# Mutating a minibinder against a CUB domain-containing protein

The target is a CUB domain-containing protein from Ovalentaria, possibly a single domain of it.

Target sequence: LWLSINCNVVLTEAQGDFTSPCYPQKYPNSHTCKWTMQAPTGFIIQLSFLDFELEEAQDCMYDRVVVNTGSTESKFCGLTARGLTLNSTRNVMEVSFISDFSIQKKGFTVSFQHDLKQAVGMLL

Starting minibinder: GAEAALKAFFMMAIVKLADMLNRERVPFSDAKLMELGEGAVESSRSAEELRHHLREIQREIEEANPEPIEEIEQHFEGAEEMLEEIERAFQ

Co-folded model of the target and the binder:
């Protein structure tokens, strides 16, 4: 029902960063973005939220960031992802940002890098 | 159609407004807000009429709570814009 405005980005560099639209200015309403980070086989992706502020709501029903690590899908809003680090299980990680029709906050910044799967060493 | 989509969105915007007023501890009755929203939906057929009702509701909230709350103002702006977009989508 709501307008869906898309950015749909594939990121293949060994390290990088991205932000919500307009960061550090308030993000636009009725917006959807997706970042797909893809590493070479044998690597995982480590992602860190360096800053994060979205509209807070029960079950993140209004604005949210969804992170798919390959094995899990987690939703974040409010301040809950600030300072958080996540690792993918394989060589792909996906981040989606969805905003509803009202209330704009600063948004977020992300830093990511490829790490050797062996170096993470964890059987998750 | 357009009318049904406008009314469904309008009530969703009223429900979110109720949530926001409670979060901001604004002394405005949920029951009164729902009554105003349902009345607006009952009496309106267009985005313009619903926007008029949003502005009337906003004025009533401001009378009850004169301190400006930026998020409440942003909510009304967003809701008015979306009503316009919904109506445009059916033209």
């Amino acid at each position: 029902l709501w307008l869906s405005i898309n950015c749909n980005v594939v990121l293949t560099e060994a390290q990088g960063d991205f932000t919500s639209p307009c960061y550090p200015q308030k993000y636009p309403n009725s917006h959807t973005c997706k970042w797909t980070m893809q590493a070479p086989t044998g690597f995982i992706i480590q992602l860190s939220f360096l800053d994060f502020e979205l509209e807070e709501a029960q079950d993140c029903m209004y604005d949210r960031v969804v992170v798919n690590t390959g094995s899990t899908e987690s939703k974040f809003c409010g301040l809950t992802a600030r300072g958080l680090t996540l690792n993918s299980t394989r060589n792909v990680m996906e981040v989606s940002f969805i905003s509803d029709f009202s209330i704009q906050k600063k948004g977020f910044t992300v830093s990511f890098q490829h790490d050797l799967k062996q170096a993470v060493g964890m059987l998750l | 159609g357009a009318e049904a989509a406008l009314k469904a969105f309008f009530m969703m915007a009223i429900v979110k407004l109720a949530d926001m007023l409670n979060r901001e501890r604004v002394p405005f009755s949920d029951a009164k807000l729902m009554e105003l929203g349902e009345g607006a939906v009952e009496s309106s057929r267009s985005a313009e009429e619903l926007r008029h009702h949003l502005r009337e509701i906003q004025r009533e909230i401001e009378e009850a709570n004169p301190e400006p709350i930026e998020e409440i103002e942003q909510h009304f702006e967003g809701a008015e814009e979306m009503l316009e977009e919904i109506e445009r989508a059916f033209q």

Every structure and binding outcome here comes from prediction, and none from measurement.

## 1. K16E

K16, on the binder's first helix, forms salt bridges with the target's E55 and D100, lies against its Y62 and F101, and hydrogen-bonds to S102, including the backbone. If we introduce K16E, we see far looser predicted binding than with the starting design, our first parent.

The mutant has no reliable placement on the target, so its contacts cannot be read. Glutamate probably trades attraction for repulsion at this acidic site. We keep K16.

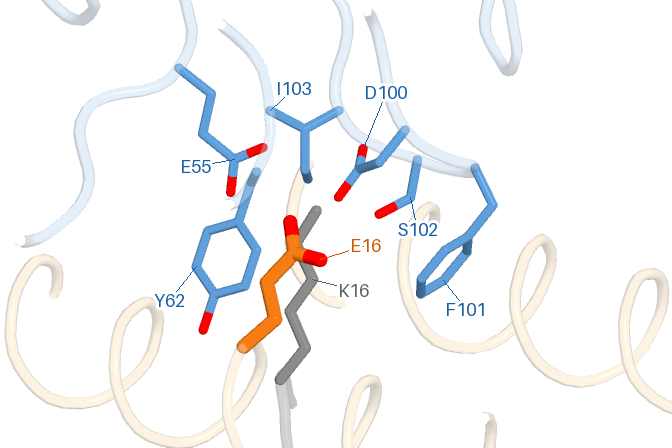
K16E with target residues E55, Y62, D100, F101, S102 and I103, showing the old side chain in gray, the new one in orange and the target in blue. Each close-up shows one of several predicted models, with close polar atoms joined by dashes; the text counts only contacts that most of the models share.

## 2. R23I

Farther along helix 1, the binder's R23 only grazes the target's E55 and E56. The R23I mutant is predicted to bind worse than the parent.

Its position on the target becomes uncertain. Even with little direct contact, arginine may offer these glutamates a useful positive charge that isoleucine lacks. R23 stays.

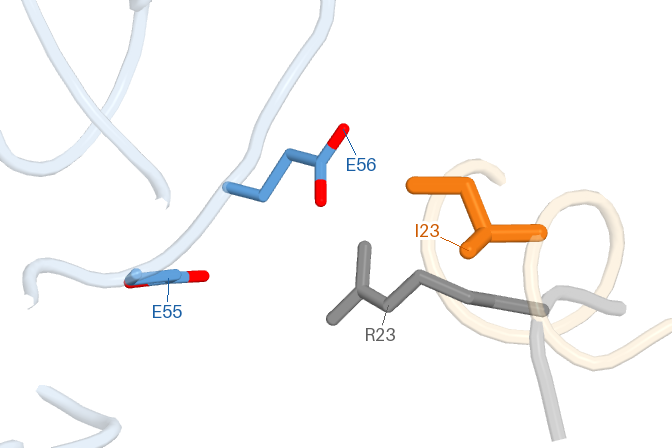
R23I with the target's E55 and E56.

## 3. H75R

H75, on the binder's fourth helix, rests against the target's F101 and S102 and hydrogen-bonds to the serine. The modeled complex suggests that H75R greatly loosens binding relative to the parent.

No trustworthy arrangement emerges. A long, charged arginine may be hard to accommodate so close to the phenyl ring of F101. The mutation is dropped.

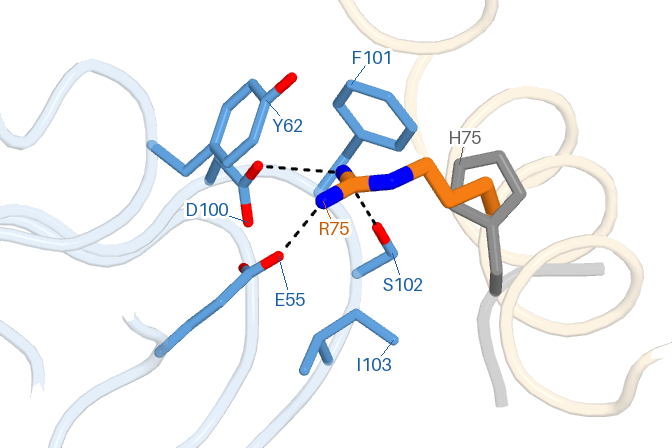
H75R with the target's E55, Y62, D100, F101, S102 and I103.

## 4. E70Q

The binder's E70, also on helix 4, forms a salt bridge with the target's K26. If we introduce E70Q, predicted binding holds about steady.

Glutamine is similar in size but uncharged, and it makes no lasting contact with the target. The lost bridge therefore seems to contribute little, as is common when water competes for both charges. The parent keeps E70.

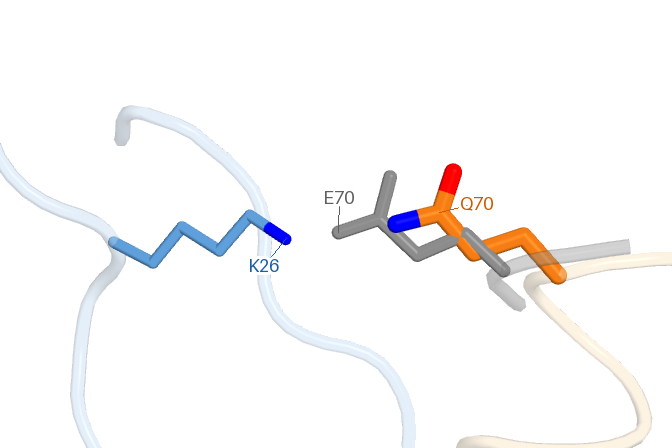
E70Q with the target's K26.

## 5. K16V

We return to the binder's K16, whose charged tip meets the target's E55 and D100 while its chain runs past Y62 and F101. For the K16V mutant, the interface is predicted to be far weaker than the parent's.

The binder again lacks a dependable placement. Valine is short and can form neither salt bridges nor side-chain hydrogen bonds, so merely avoiding a negative charge is apparently not enough. We keep the lysine.

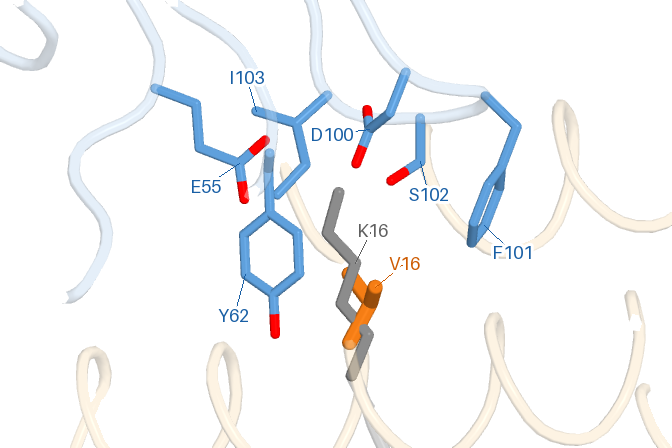
K16V with the target's E55, Y62, D100, F101, S102 and I103.

## 6. K16R

K16R puts another positive residue in place of the binder lysine that links the target's E55, D100 and S102. The modeling suggests that this greatly loosens binding relative to the parent.

Here too the complex is unresolved. Together, the substitutions at this position suggest that the site needs shape as well as charge: lysine's compact amino group may fit where arginine's broad, flat guanidinium cannot. K16 remains.

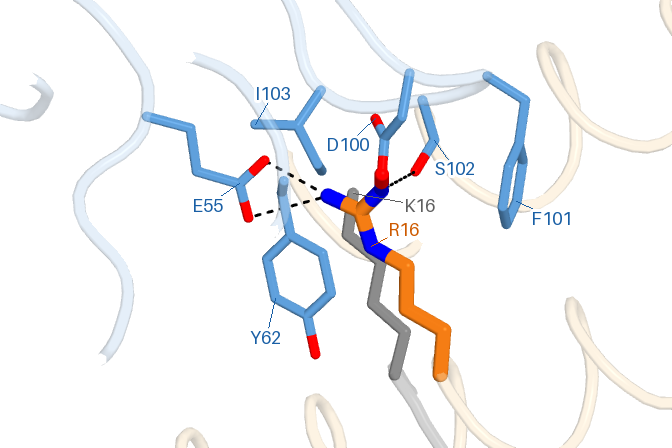
K16R with the target's E55, Y62, D100, F101, S102 and I103.

## 7. E24K

E24, on the binder's helix 1, has no persistent contact with the target. If we reverse its charge with E24K, we see tighter predicted binding.

K24 has no persistent contact either, so the contacts do not explain the gain. The added positive charge might suit the acidic target loop at a distance, or it might affect the binder's own helix. This mutant becomes the parent.

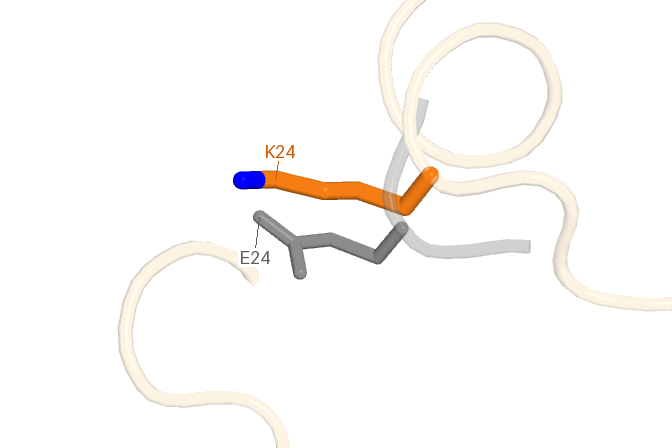
E24K, with no target residue close enough to be drawn.

## 8. H75V

In the new parent, the binder's H75 still touches the target's F101 and hydrogen-bonds to S102. The H75V mutant is predicted to bind better.

Valine gives up the hydrogen bond but nestles against the target's F101, S102 and I103, and the binder's neighboring Q74 now reaches I103 too. Set beside H75R, this suggests that a compact, nonpolar side chain suits this largely hydrophobic patch better than a larger polar one. H75V joins E24K in the parent.

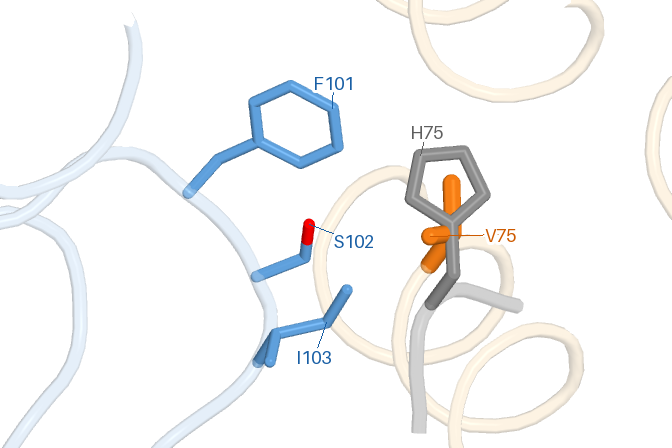
H75V with the target's F101, S102 and I103.

## 9. A89I

A89, near the end of the binder's helix 4, makes no regular contact with the target. The modeled complex suggests that A89I leaves binding much as it is in the parent.

The larger isoleucine just brushes the target's W2. Such a glancing touch probably buries too little nonpolar surface to matter. We keep A89.

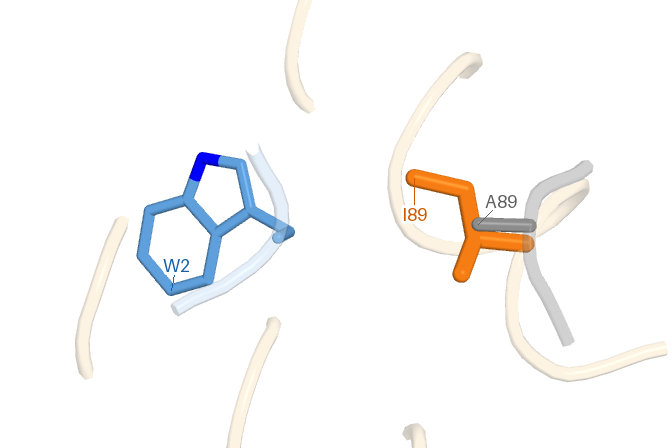
A89I with the target's W2.

## 10. E85R

A turn earlier on helix 4, the binder's E85 also has no stable contact with the target. If we introduce E85R, predicted binding stays about the same.

Arginine leans on the target's L3 but gains no salt bridge. That leucine lies at the start of the target chain, which may be too mobile to offer a firm hold. The mutation is not kept.

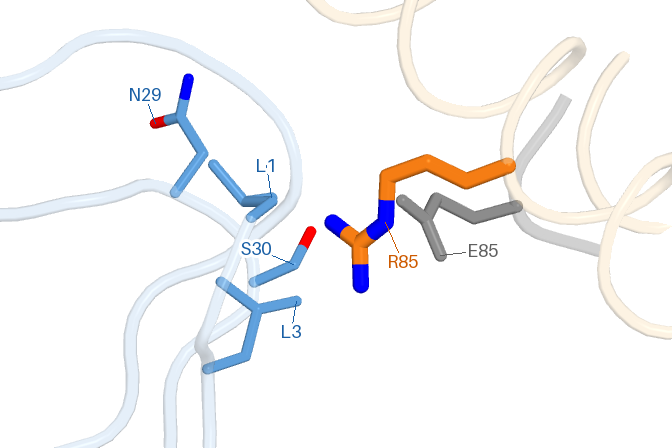
E85R with the target's L1, L3, N29 and S30.

## 11. M20V

M20, a turn beyond K16 on the binder's helix 1, sits against the target's I103. For the M20V mutant, the interface is predicted to be stronger than the parent's.

Valine keeps the I103 contact. Nearby, the binder's D19 now presses against the target's Y62, and the binder's R23 forms a salt bridge with the target's E55. The shorter side chain may let the helix settle closer, so that its neighbors supply the gain. M20V is carried forward with E24K and H75V.

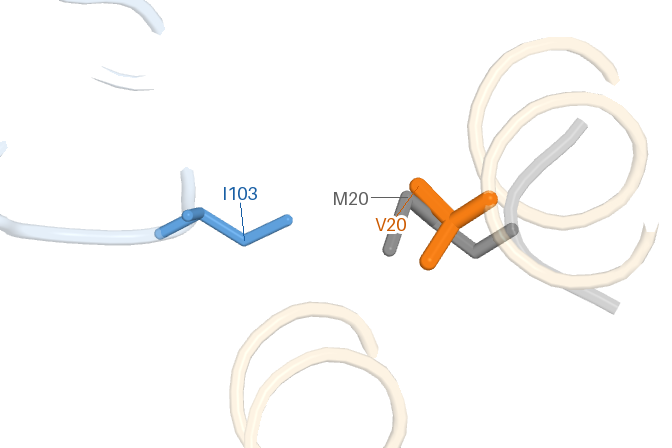
M20V with the target's I103.

## 12. M82Y

In this parent, M82 on the binder's helix 4 touches the target's F101. The modeling suggests that M82Y does not appreciably change binding.

Tyrosine retains F101, reaches the target's L1 and L3, and hydrogen-bonds to the L3 backbone. The binder's I86 and A89 also meet L3. These additions all involve the start of the target chain, where the cost of holding a flexible segment still may cancel their benefit. M82 stays.

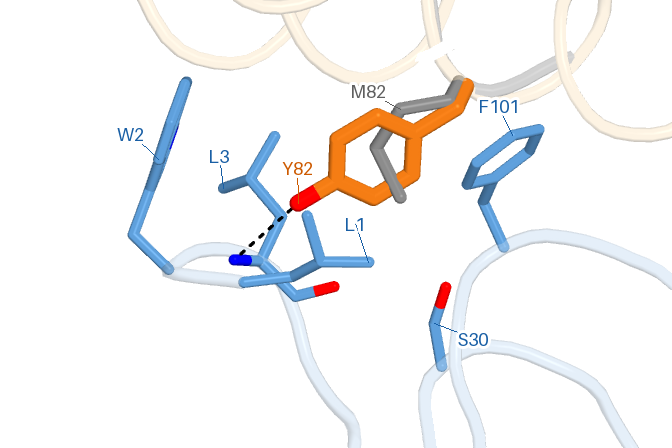
M82Y with the target's L1, W2, L3, S30 and F101.

## 13. F90Y

The binder's F90, at the end of helix 4, has no sustained contact with the target. If we add a hydroxyl group through F90Y, we see essentially steady predicted binding.

Tyrosine only skims the target's W2 and makes no hydrogen bond across the interface. The position is probably too peripheral for so small a change to count. We keep F90.

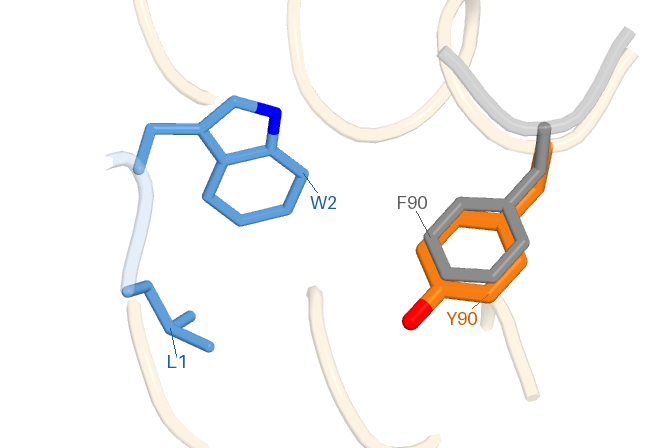
F90Y with the target's L1 and W2.

## 14. M82F

M82F places an aromatic ring without a hydroxyl where the binder's methionine meets the target's F101. This mutant is predicted to bind about as well as the parent.

Phenylalanine contacts the target's W2 and F101. Methionine, tyrosine and phenylalanine all cover F101 and fare alike, suggesting that the position accepts several large, mostly nonpolar side chains. The parent retains M82.

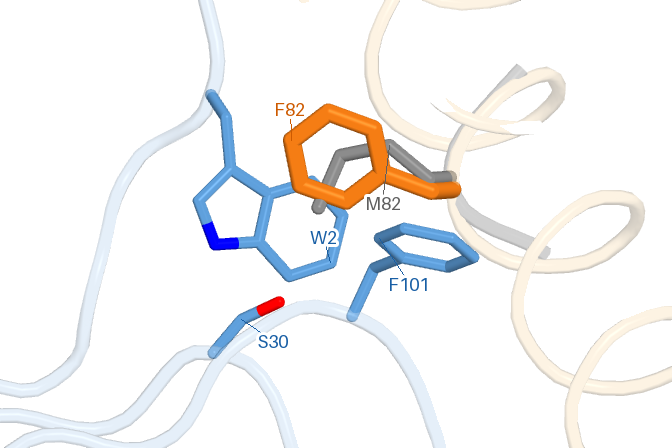
M82F with the target's W2, S30 and F101.

## 15. Q74D

Q74, on the binder's helix 4, lies against the target's I103 and hydrogen-bonds to the backbone of its Q104. The modeled complex suggests that Q74D makes little difference to binding.

The shorter aspartate still touches I103 but loses the hydrogen bond. That bond may be worth little, since water could satisfy the backbone instead. Q74 stays.

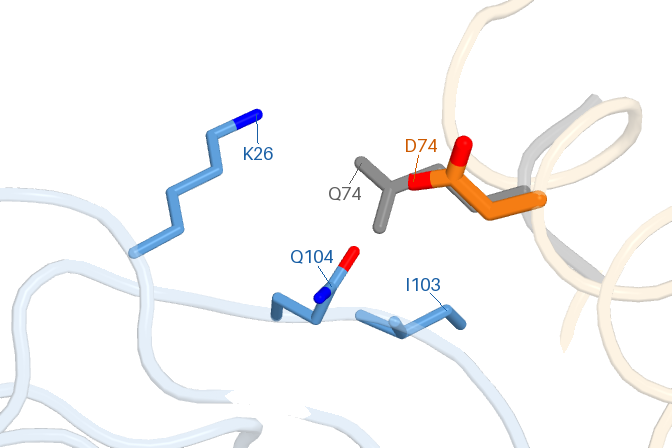
Q74D with the target's K26, I103 and Q104.

## 16. Q74E

Q74E adds a negative charge while preserving the length with which the binder's glutamine reaches the target's I103 and Q104 backbone. If we introduce it, predicted binding again holds about level with the parent.

Glutamate keeps both interactions and adds a salt bridge with the target's K26. As with E70Q, pairing with this lysine appears to matter little. The mutation is not kept.

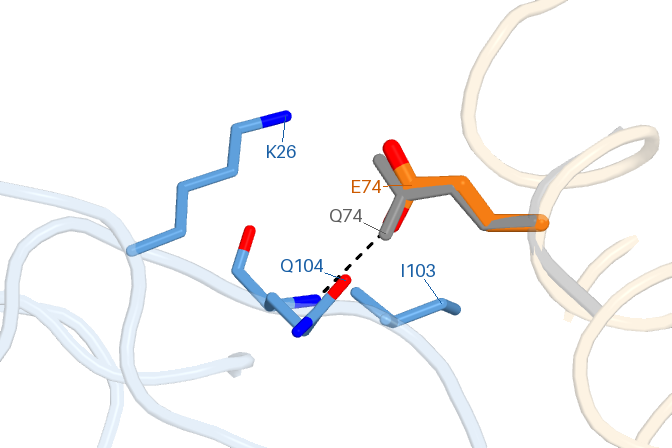
Q74E with the target's K26, I103 and Q104.

## The resulting design

The best design is the mutant from step 11, carrying M20V, E24K and H75V. Its interface is modeled with confidence, and it is predicted to bind far better than the starting design.

Final minibinder: GAEAALKAFFMMAIVKLADVLNRKRVPFSDAKLMELGEGAVESSRSAEELRHHLREIQREIEEANPEPIEEIEQVFEGAEEMLEEIERAFQ

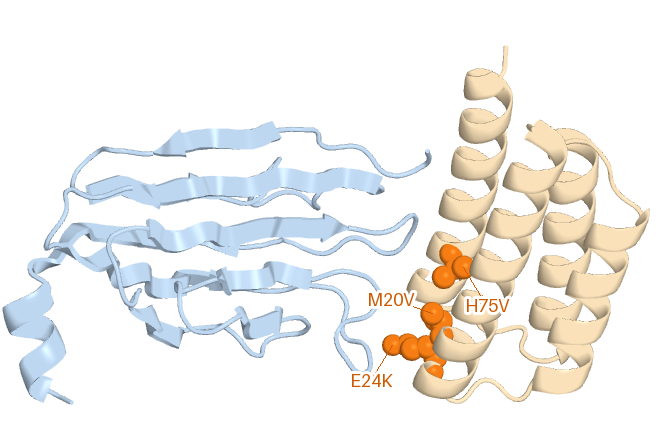
The final complex, with the target in pale blue, the binder in pale orange and side chains that differ from the start as orange spheres.

## What this target wants from a binder

The predictions favor a lysine at binder position 16, meeting the target's E55, D100 and S102 beside Y62 and F101. Reversing its charge, shortening it to valine and substituting arginine are all strongly disfavored. On the same helix, they favor arginine over isoleucine at 23, near the target's E55, and lysine over glutamate at 24, although no contact explains the latter. The binder's D19 hydrogen-bonds to the target's Y62 but is untested.

Around the target's F101 and I103, the predictions favor close nonpolar packing, with compact valines at binder positions 20 and 75 and no arginine at 75. The binder's F9, M12, A13 and A79 help surround F101, and its E71 meets the target's I103 and K105, though none of these is varied here. Binder position 82 tolerates methionine or an aromatic ring, and 74 accepts glutamine, aspartate or glutamate.

Salt bridges to the target's K26 and extra contacts with its L1, W2 and L3 bring no clear predicted gain. The predictions instead favor preserving the lysine site and refining the fit around F101 and I103.